# Nanobody substitutions against an actinomycete metal-binding domain

The target was a mycothiol-dependent maleylpyruvate isomerase metal-binding domain-containing protein from Actinomycetota.

Target sequence: MKPADHIAALRRDTARIANAVQHRLDRAVPSCPGWQVADLVWHVSIVHMFWRMVASNAIAGPDTWSEPHRRHGDDLVPWFCEGAELTATVLESLAPNATAWTWGRRNTVDFIQRRVAQETAVHCWDALNAMGCNEPVEQALAVDGVDEFLDEVLPGLCQDLGGLVQTICLRANDSGDNWTIRVEDGSSHLTRACVRADATVTATASDLLLLLWGRCSPDQVQVDGDLAALQRFLTRANF

Starting nanobody, numbered sequentially along the chain: QVQLQESGGGLVQAGGSLRLSCAASGNIHSIFETGWYRQAPGKEREFVAAITIYGYRFYADSVKGRFTISRDNAKNTVYLQMNSLKPEDTAVYYCASSFSSYWGQGTQVTVSS

Backbone model:
């Protein structure tokens, strides 16, 4: 996906969140235990604010961040919508290759454009799921999200997990995309193909994304091979 | 709501080592990163080190190579291993999480010459 596609997804999914959560801020969010919908909307609002400030160089990173006063009641959703549009406008105005702080291995604005779109997409799913709507993440966005997790998120997670060796294949049966991840000695190695693995997961791209983010369990998808190896892999992602 | 509790501070001679702990409790799934900050008497609070829930680590230049941040997810605890301590490392050390939304009470580290 291109930066413009990420910005379009960000705008679409913030509108979907805002529409779904109107007058329902006290509902529990099953996929985020201990959160009400108000907590979810607040979290996404501050994530949007943080990243627009980093991307625009208003702050250098988390060490200079100051969380704004929390909005409540009738003030929350309007503040979320205003902040989301400002974030989209700022990110859209910036060159994708411009330098910006990130927590990842790439310190560029396109990392931020992608990360904000992907986090908003999963939390959009969380908000709709809290309303009883099990709509999948859009296929192209879900494929991009699986690729982002494996390429940008997983390498950090593996740094704390020495001594394990396992290989997991993920197969998107709707898009035809495949990923194979080898975890060894605190490192991960991504191959964008299905090769021999300890376990192979077959699902839609949306279900693979949700599996990686702990929104669904292995018994909700097709698993071939060593289920325990898959469960150990998913435990590393704190799901 | 997240509660953070520091421990492991104390008095140590220059060149010595200490390990600080930051235990998190409460609504811990809202934690994105955990960091250490320090404040010496009469000085502004400064960043020391941070670790994200994804394992990426960041250090202030003044502590690189001497301090190591790590985590134990089973205990919801973040550690700061401080080696080769200097008198200028003397400060109250604070644990903070979720972009400085939650703070511990602080633990005193004193490095004698």
């Amino acid at each position: 996906m291109k930066p413009a596609d990420h910005i379009a997804a960000l705008r679409r999914d913030t509108a979907r969140i805002a529409n779904a959560v109107q007058h329902r801020l006290d509902r529990a969010v099953p996929s985020c235990p201990g959160w009400q919908v108000a907590d979810l909307v607040w979290h996404v609002s501050i994530v949007h604010m943080f990243w627009r400030m980093v991307a625009s160089n208003a702050i250098a990173g988390p060490d200079t961040w100051s969380e704004p006063h929390r909005r409540h009641g009738d003030d929350l959703v309007p503040w979320f919508c205003e902040g989301a549009e400002l974030t989209a406008t700022v990110l859209e105005s910036l060159a994708p290759n411009a330098t910006a702080w990130t927590w990842g291995r790439r310190n560029t604005v396109d990392f931020i454009q992608r990360r904000v779109a992907q986090e908003t997409a999963v939390h959009c799913w969380d908000a709709l799921n809290a309303m009883g709507c099990n709509e999948p993440v859009e296929q192209a966005l879900a494929v991009d999200g699986v690729d982002e997790f494996l390429d940008e998120v997983l390498p950090g997670l593996c740094q704390d997990l020495g001594g394990l060796v396992q290989t997991i294949c993920l197969r998107a049966n709707d898009s035809g995309d495949n990923w194979t991840i080898r975890v060894e000695d605190g490192s991960s190695h991504l191959t964008r193909a299905c090769v021999r693995a300890d376990a192979t997961v077959t699902a839609t791209a949306s279900d693979l994304l949700l599996l990686l983010w702990g929104r669904c369990s292995p018994d909700q998808v097709q698993v071939d091979g060593d289920l325990a190896a898959l469960q150990r892999f998913l435990t590393r992602a704190n799901f | 709501q997240v509660q953070l509790q520091e421990s492991g501070g104390g008095l140590v001679q220059a060149g010595g080592s200490l390990r600080l702990s930051c235990a998190a409790s409460g609504n811990i799934h809202s934690i994105f990163e955990t960091g250490w900050y320090r404040q010496a008497p009469g000085k502004e609070r400064e960043f020391v080190a941070a670790i994200t829930i994804y394992g990426y680590r960041f250090y202030a230049d003044s502590v690189k190579g001497r301090f190591t941040i790590s985590r134990d997810n089973a205990k919801n605890t973040v550690y700061l291993q401080m080696n080769s301590l200097k008198p200028e490392d003397t400060a109250v050390y604070y644990c903070a999480s979720s972009f400085s939304s939650y703070w511990g009470q602080g633990t005193q580290v004193t490095v004698s010459s």

All structures and binding effects described here were computed, and none was measured.

## CDR1 and CDR2

The mutant His29→Phe underperformed the starting design in silico. In CDR1, His29 had lain against the target's Pro33, Gly34 and Trp35, hydrogen bonding to Trp35 and to the backbone of Pro33. Phenylalanine keeps a flat ring but has no polar side-chain atoms, so losing those bonds may have mattered. The mutant could not be placed reliably on the target, which left that explanation untested. The starting design remained the running best.

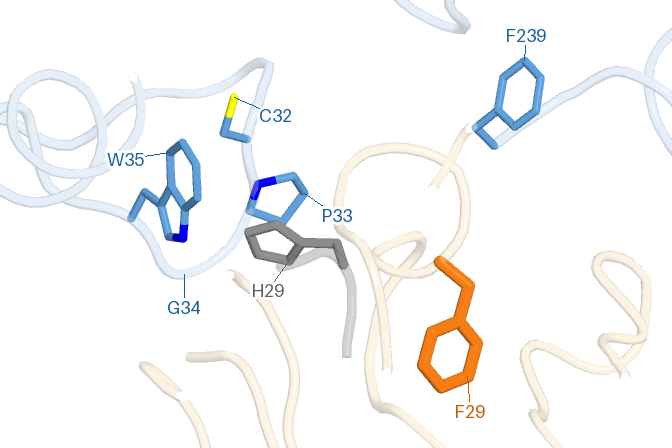
His29→Phe beside the target's Pro33, Gly34 and Trp35, with the old side chain in gray, the new one in orange and target residues in blue. Only one of the repeated predictions is pictured each time, with dashes for its possible hydrogen bonds; the text follows the consensus of the predictions, so the two can differ.

With Asn27→Leu + Thr52→Ile, predicted binding was much stronger. Asn27 in CDR1 had only grazed the target's Pro33, Gly34 and Trp35, and leucine made similarly faint contact with the target's Asp39. In CDR2, isoleucine rested on the target's Trp103 as threonine had, while the neighboring binder residue Ile53 gained contact with the target's Phe239. A fully nonpolar side chain plausibly suited the tryptophan ring better, but neither substitution was tested alone, so the credit belonged to the pair. Both were carried into the new running best.

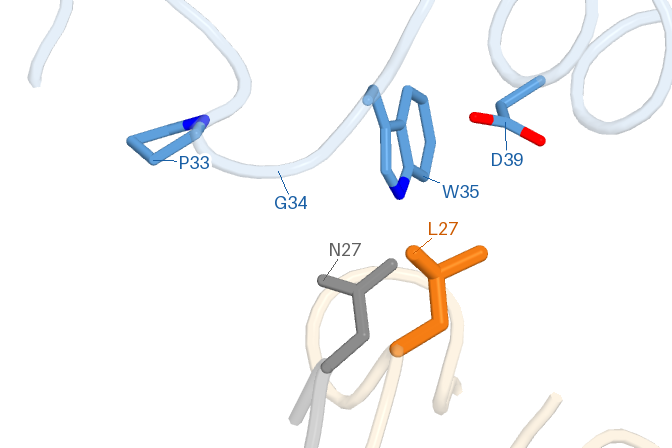
Asn27→Leu with the target's Pro33, Gly34, Trp35 and Asp39.

## CDR3 and the target loop around Glu67

Ser98→Asn outperformed the running best in silico. Serine had scarcely reached the target's Trp65, whereas the longer asparagine, whose amide can donate to a carboxylate, hydrogen bonded to the target's Glu67. Its CDR3 neighbors also engaged more closely. Phe99 gained contact with the target's Asp63, and Ser100 formed hydrogen bonds to the backbone of the target's Asp63 and Trp65. The new polar link may have helped seat the whole loop. Asn98 joined the running best.

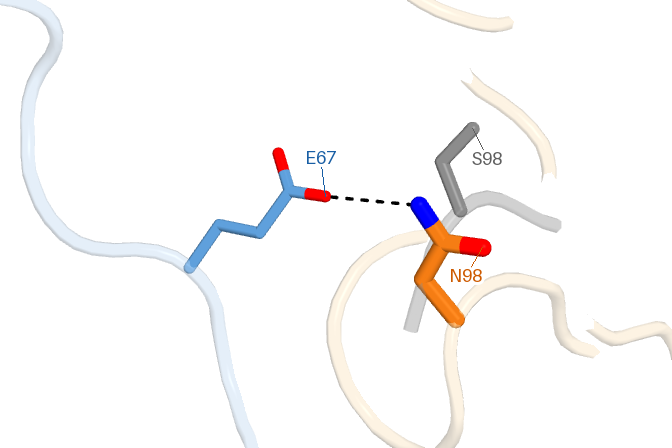
Ser98→Asn and the target's Glu67.

Ile53→Leu + Ser101→Gln was far inferior by the score and was dropped. Leucine preserved the CDR2 contact with the target's Phe239. Binder Ser101 had sat against the target's Glu67 and bonded to its backbone; glutamine still touched and bonded to Glu67, but the backbone bond was gone. The binder's Asn98 also lost its bond to Glu67, and framework Tyr37 parted from the target's Asp63. New contacts from the binder's Tyr56 to the target's Glu152, and from its Arg57 to the target's Gln159, did not compensate. The longer glutamine may have disturbed CDR3, although the leucine could not be excluded as a cause.

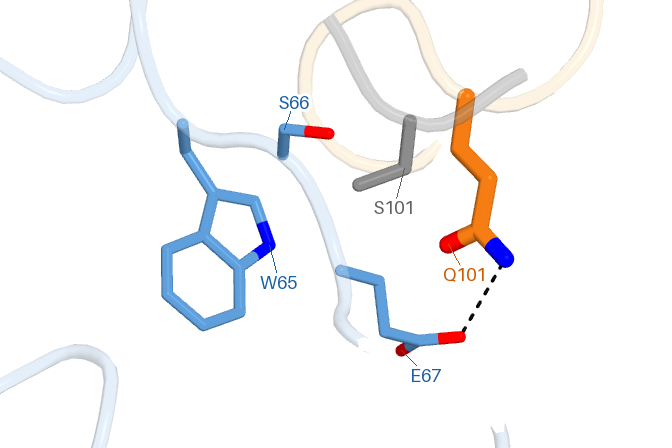
Ser101→Gln beside the target's Trp65, Ser66 and Glu67.

Ser101→Thr left predicted binding about the same. Threonine, another short side chain with a hydroxyl, reproduced both the contact with the target's Glu67 and the bond to its backbone. The binder's Tyr102 lost its hold on Glu67 and its Phe99 no longer touched the target's Trp101, with no evident cost. The running best kept serine.

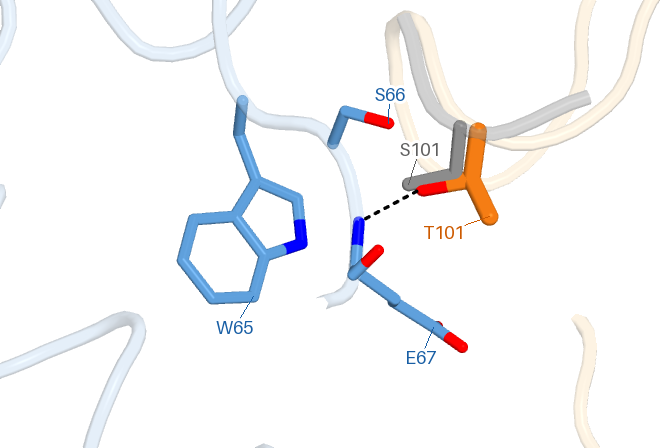
Ser101→Thr with the target's Trp65, Ser66 and Glu67.

Predicted binding was much weaker for Phe99→Ile + Ser101→Met, and neither substitution was kept. Binder Phe99 had spread across the target's Phe50, Pro62, Asp63, Trp65 and Trp101, a largely aromatic pocket well suited to a flat ring. The shorter, branched isoleucine reached only Pro62 and Trp65. Methionine still lay against the target's Glu67 but made no bond to its backbone. Elsewhere, the binder's Phe32 came away from the target's Trp103 and its Tyr37 from the target's Asp63. Either substitution could have contributed.

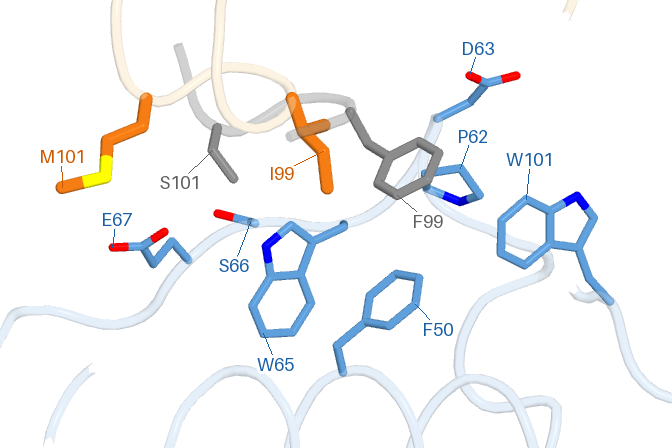
Phe99→Ile + Ser101→Met among the target's Phe50, Pro62, Trp65, Glu67 and Trp101.

Asn98→Phe + Tyr102→Trp underperformed by a wide margin in silico. Phenylalanine traded the hydrogen bond to the target's Glu67 for contact with the target's Pro62 and Asp63. Tyr102 had both touched and bonded to Glu67, while tryptophan found no stable partner. The binder's Phe99 also lost the target's Asp63 and Trp101, and its Ser100 lost the bond to the Asp63 backbone. Larger rings appeared to be a poor exchange for polar groups facing an acidic loop, though their separate effects were unknown. The running best was unchanged.

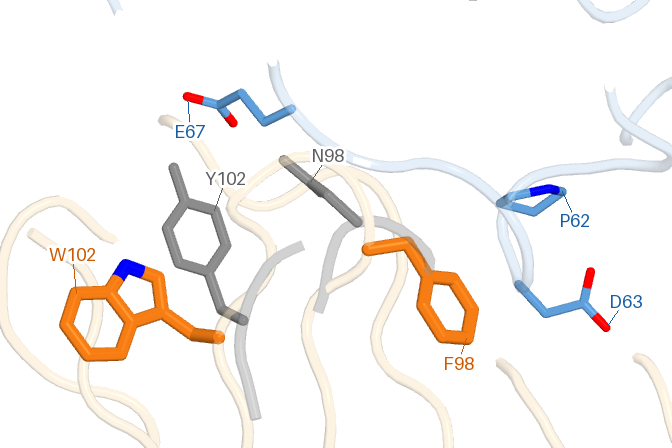
Asn98→Phe + Tyr102→Trp near the target's Pro62, Asp63 and Glu67.

## CDR2 and the surface around the target's Trp103

By the score, Ile52→Thr + Ile53→Arg was inferior to the running best. The isoleucines had rested on the target's Trp103 and Phe239, respectively. Threonine now only brushed Trp103, and arginine made marginal contact with the target's Leu157 and Phe239. The binder's Tyr54 also lost Phe239, although its Asn73 picked that residue up, and its Tyr37 lost the bond to the target's Asp63. Polar and charged side chains probably fitted this nonpolar surface less well, but the pairing prevented assigning the loss to either. Both isoleucines stayed.

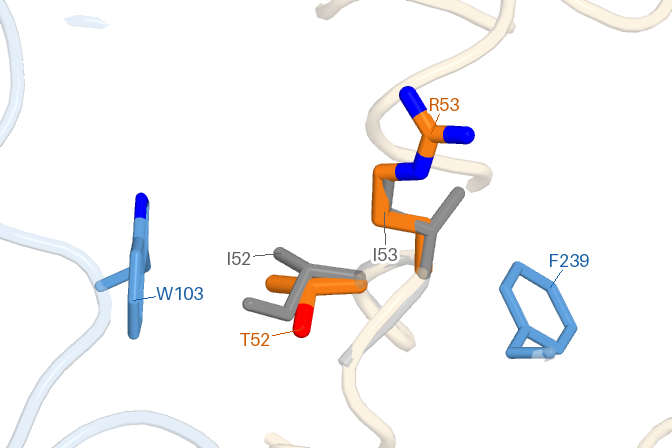
Ile52→Thr + Ile53→Arg with the target's Trp103 and Phe239.

Tyr54→Leu gave weaker predicted binding and was not adopted. Leucine touched the same target residues as tyrosine, namely Trp103, Val153, Trp213 and Phe239, and kept the main-chain hydrogen bond with the target's Leu157. The binder's Phe32 lost the target's Trp103 and its Tyr37 lost the bond to Asp63, while its Arg57 gained one to the target's Gln159. The local contacts alone did not explain the result. A broad ring may simply have filled this aromatic pocket more completely.

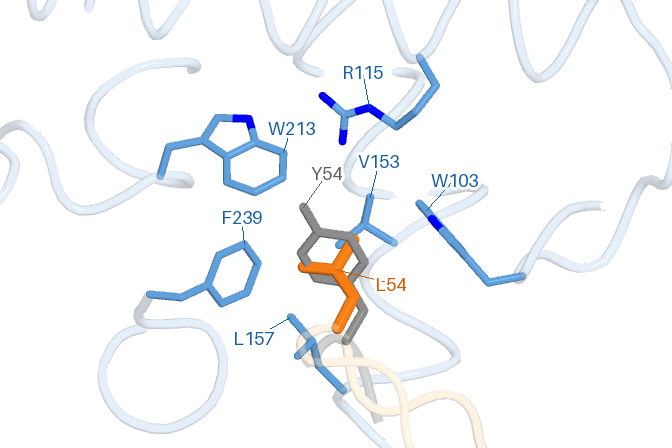
Tyr54→Leu among the target's Trp103, Val153, Leu157, Trp213 and Phe239.

Tyr56→Phe was on a par with the running best by the score. The ring stayed against the target's Trp103, Pro155 and Gly156, while the bond to the backbone of the target's Glu152 and the contact with its Arg105 disappeared. This suggested that the hydroxyl added little, perhaps because water could satisfy the same groups. Tyrosine was retained.

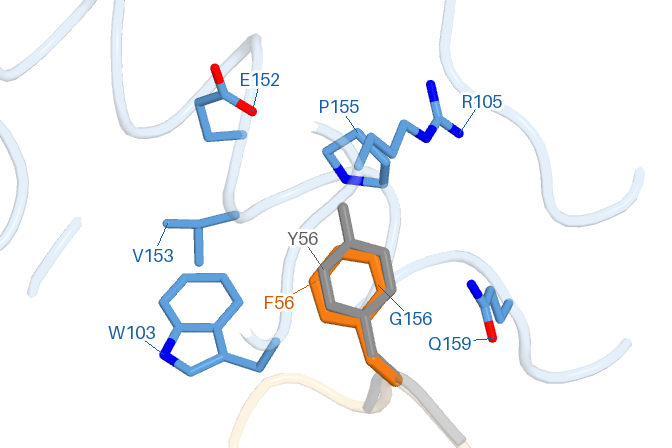
Tyr56→Phe with the target's Trp103, Arg105, Glu152, Pro155 and Gly156.

## Contacts across the three loops

His29→Trp + Ser101→Leu greatly underperformed in silico and was discarded. In the running best, His29 simply lay against the target's Trp35, and tryptophan did likewise. The clearer change was in CDR3, where leucine hardly reached the target's Glu67 and gave up serine's bond to its backbone. The binder's Asn98 lost Glu67 too, and its Tyr37 lost the target's Asp63. This resembled the glutamine mutant and again hinted that binder position 101 needed to be small, although a cost from the bulky tryptophan remained possible.

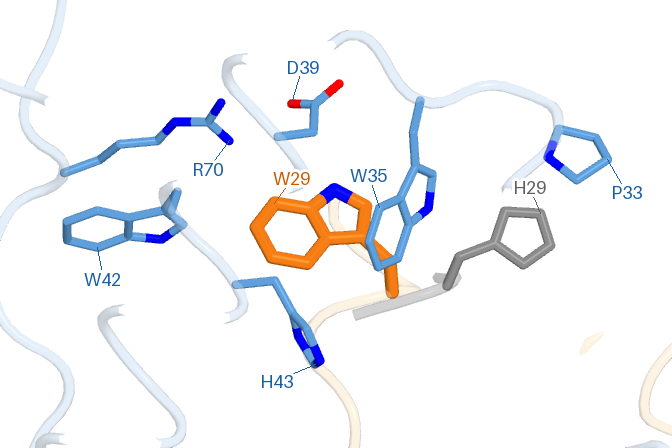
His29→Trp near the target's Pro33, Trp35, Asp39 and Trp42.

For Tyr54→Glu + Phe99→Tyr, predicted binding was far weaker, and the running best stood. No dependable binding arrangement emerged, so the new contacts were unknown. Glutamate would have put a charge into the nonpolar pocket formed by the target's Trp103, Val153, Trp213 and Phe239. Tyrosine would have added a hydroxyl to the ring lying among the target's Phe50, Trp65 and Trp101. Either change could have been unfavorable.

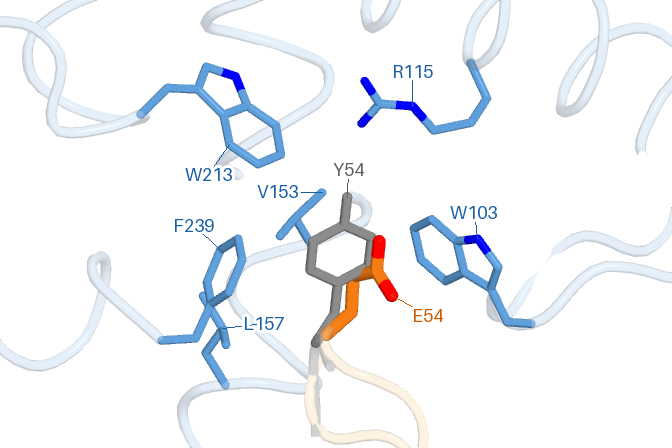
Tyr54→Glu laid onto the earlier design's pose, with the target's Trp103, Val153, Trp213 and Phe239.

Tyr56→Phe + Phe99→Asn was markedly inferior by the score and was set aside. Binder Phe56 behaved as it had alone, resting on the target's Trp103, Pro155 and Gly156. The small, polar Asn99 touched only the target's Trp65, leaving the rest of that pocket uncovered. The binder's Phe32 and Tyr37 also lost their target contacts, while its Tyr54 gained contact with the target's Leu157. Since Tyr56→Phe had been neutral by itself, the loss most likely came from removing the ring at binder position 99.

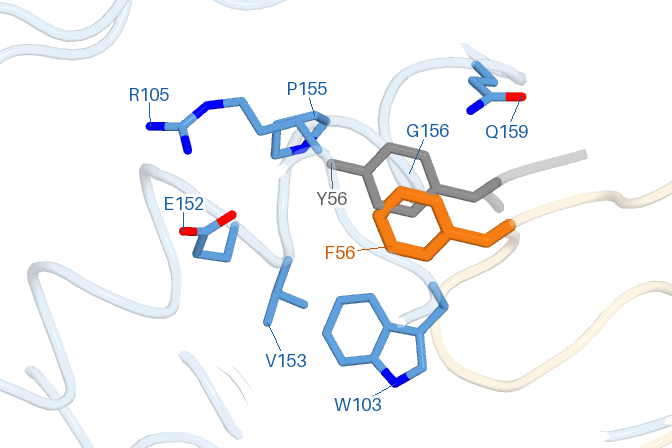
Tyr56→Phe beside the target's Trp103, Pro155 and Gly156.

His29→Tyr performed about as well as the running best in silico and was not carried forward. Tyrosine lay against the target's Trp35, as histidine had. The contacts did not settle why it was tolerated when phenylalanine had not been; its polar hydroxyl or the different parent design might have been responsible. The binder's Tyr37 lost the target's Asp63 here too, suggesting that this recurring loss was not enough to explain the weaker mutants.

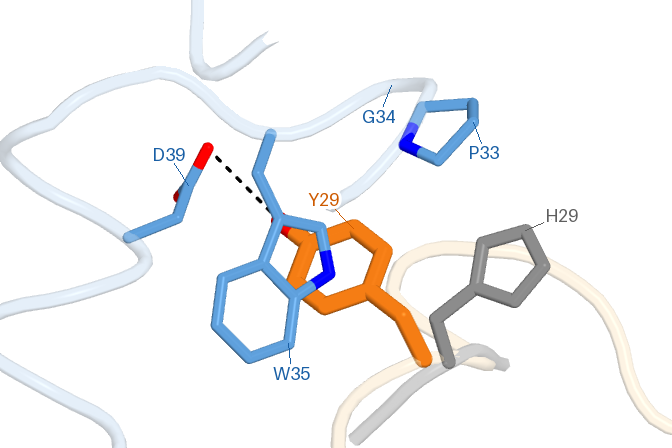
His29→Tyr with the target's Pro33, Gly34, Trp35 and Asp39.

Arg57→Tyr + Phe99→Leu made predicted binding much weaker, and both were rejected. Arg57 in CDR2 had formed a salt bridge with the target's Asp160, which neutral tyrosine could not replace, and the new residue had no lasting target contact. The nanobody adopted a different pose, with Leu99 away from the aromatic pocket and making a backbone hydrogen bond to the target's His43. Removing a charge pair and a ring together may have left too little to hold the original orientation.

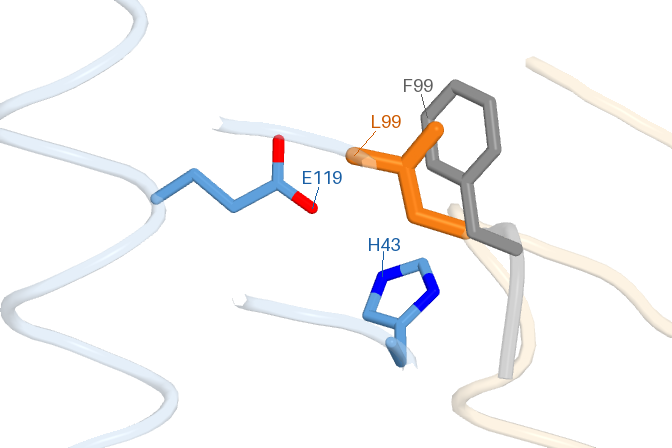
Phe99→Leu near the target's His43 and Glu119, with the old binder laid onto the new pose.

Leu27→Tyr was level with the running best by the score. Leucine had skimmed the target's Arg70, and tyrosine just reached the target's Asp39. This CDR1 position appeared too peripheral for the exchange to matter, and leucine stayed.

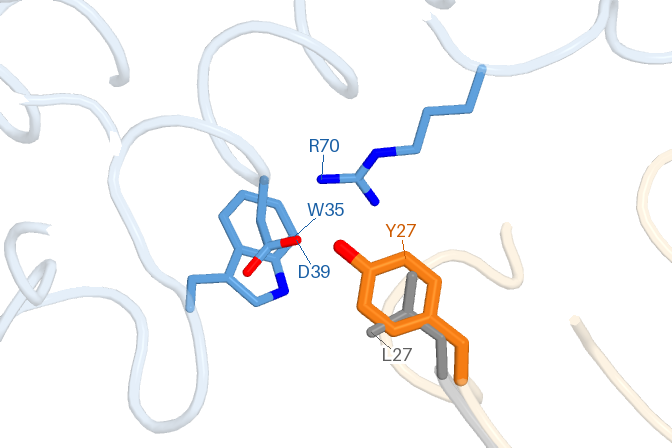
Leu27→Tyr with the target's Trp35, Asp39 and Arg70.

## The assembled interface

The best design overall carried Asn27→Leu + Thr52→Ile + Ser98→Asn. Its predicted binding was far stronger than that of the starting nanobody, and its interface was modelled with confidence.

Final sequence: QVQLQESGGGLVQAGGSLRLSCAASGLIHSIFETGWYRQAPGKEREFVAAIIIYGYRFYADSVKGRFTISRDNAKNTVYLQMNSLKPEDTAVYYCASNFSSYWGQGTQVTVSS

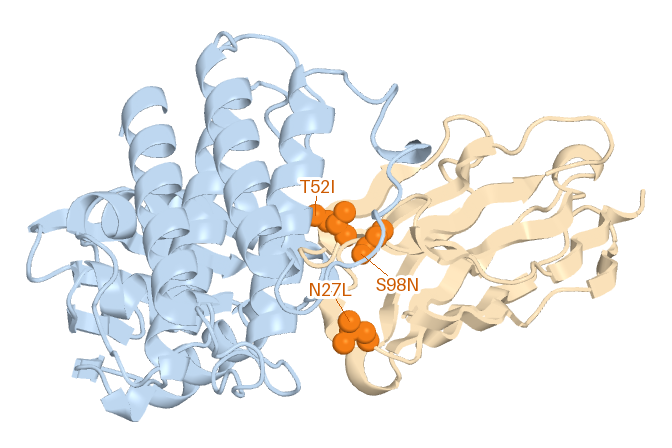
The whole final complex, with the target in pale blue, the binder in pale orange and the side chains that differ from the start as orange spheres.

The predictions favored a binder that filled two aromatic pockets. Phe99 served the one around the target's Phe50, Trp65 and Trp101, and Tyr54 the one around its Trp103, Trp213 and Phe239. Every mutant replacing either residue underperformed, though most carried a second substitution. Beside Tyr54, the favored pattern was nonpolar Ile52 and Ile53, with either tyrosine or phenylalanine at position 56.

Facing the target's loop from Asp63 to Glu67, the predictions favored compact hydrogen-bonding residues: Asn98, Ser100 and serine or threonine at 101. The binder's Arg57 and Arg71 paired with the target's Asp160, although neither was tested alone. In CDR1, position 27 accepted leucine or tyrosine, and position 29 histidine or tyrosine. The changes to avoid, on these predictions, were loss of the ring at binder position 54 or 99 and, less certainly, charge at 53 or 54, bulk at 98 or 101, and phenylalanine at 29.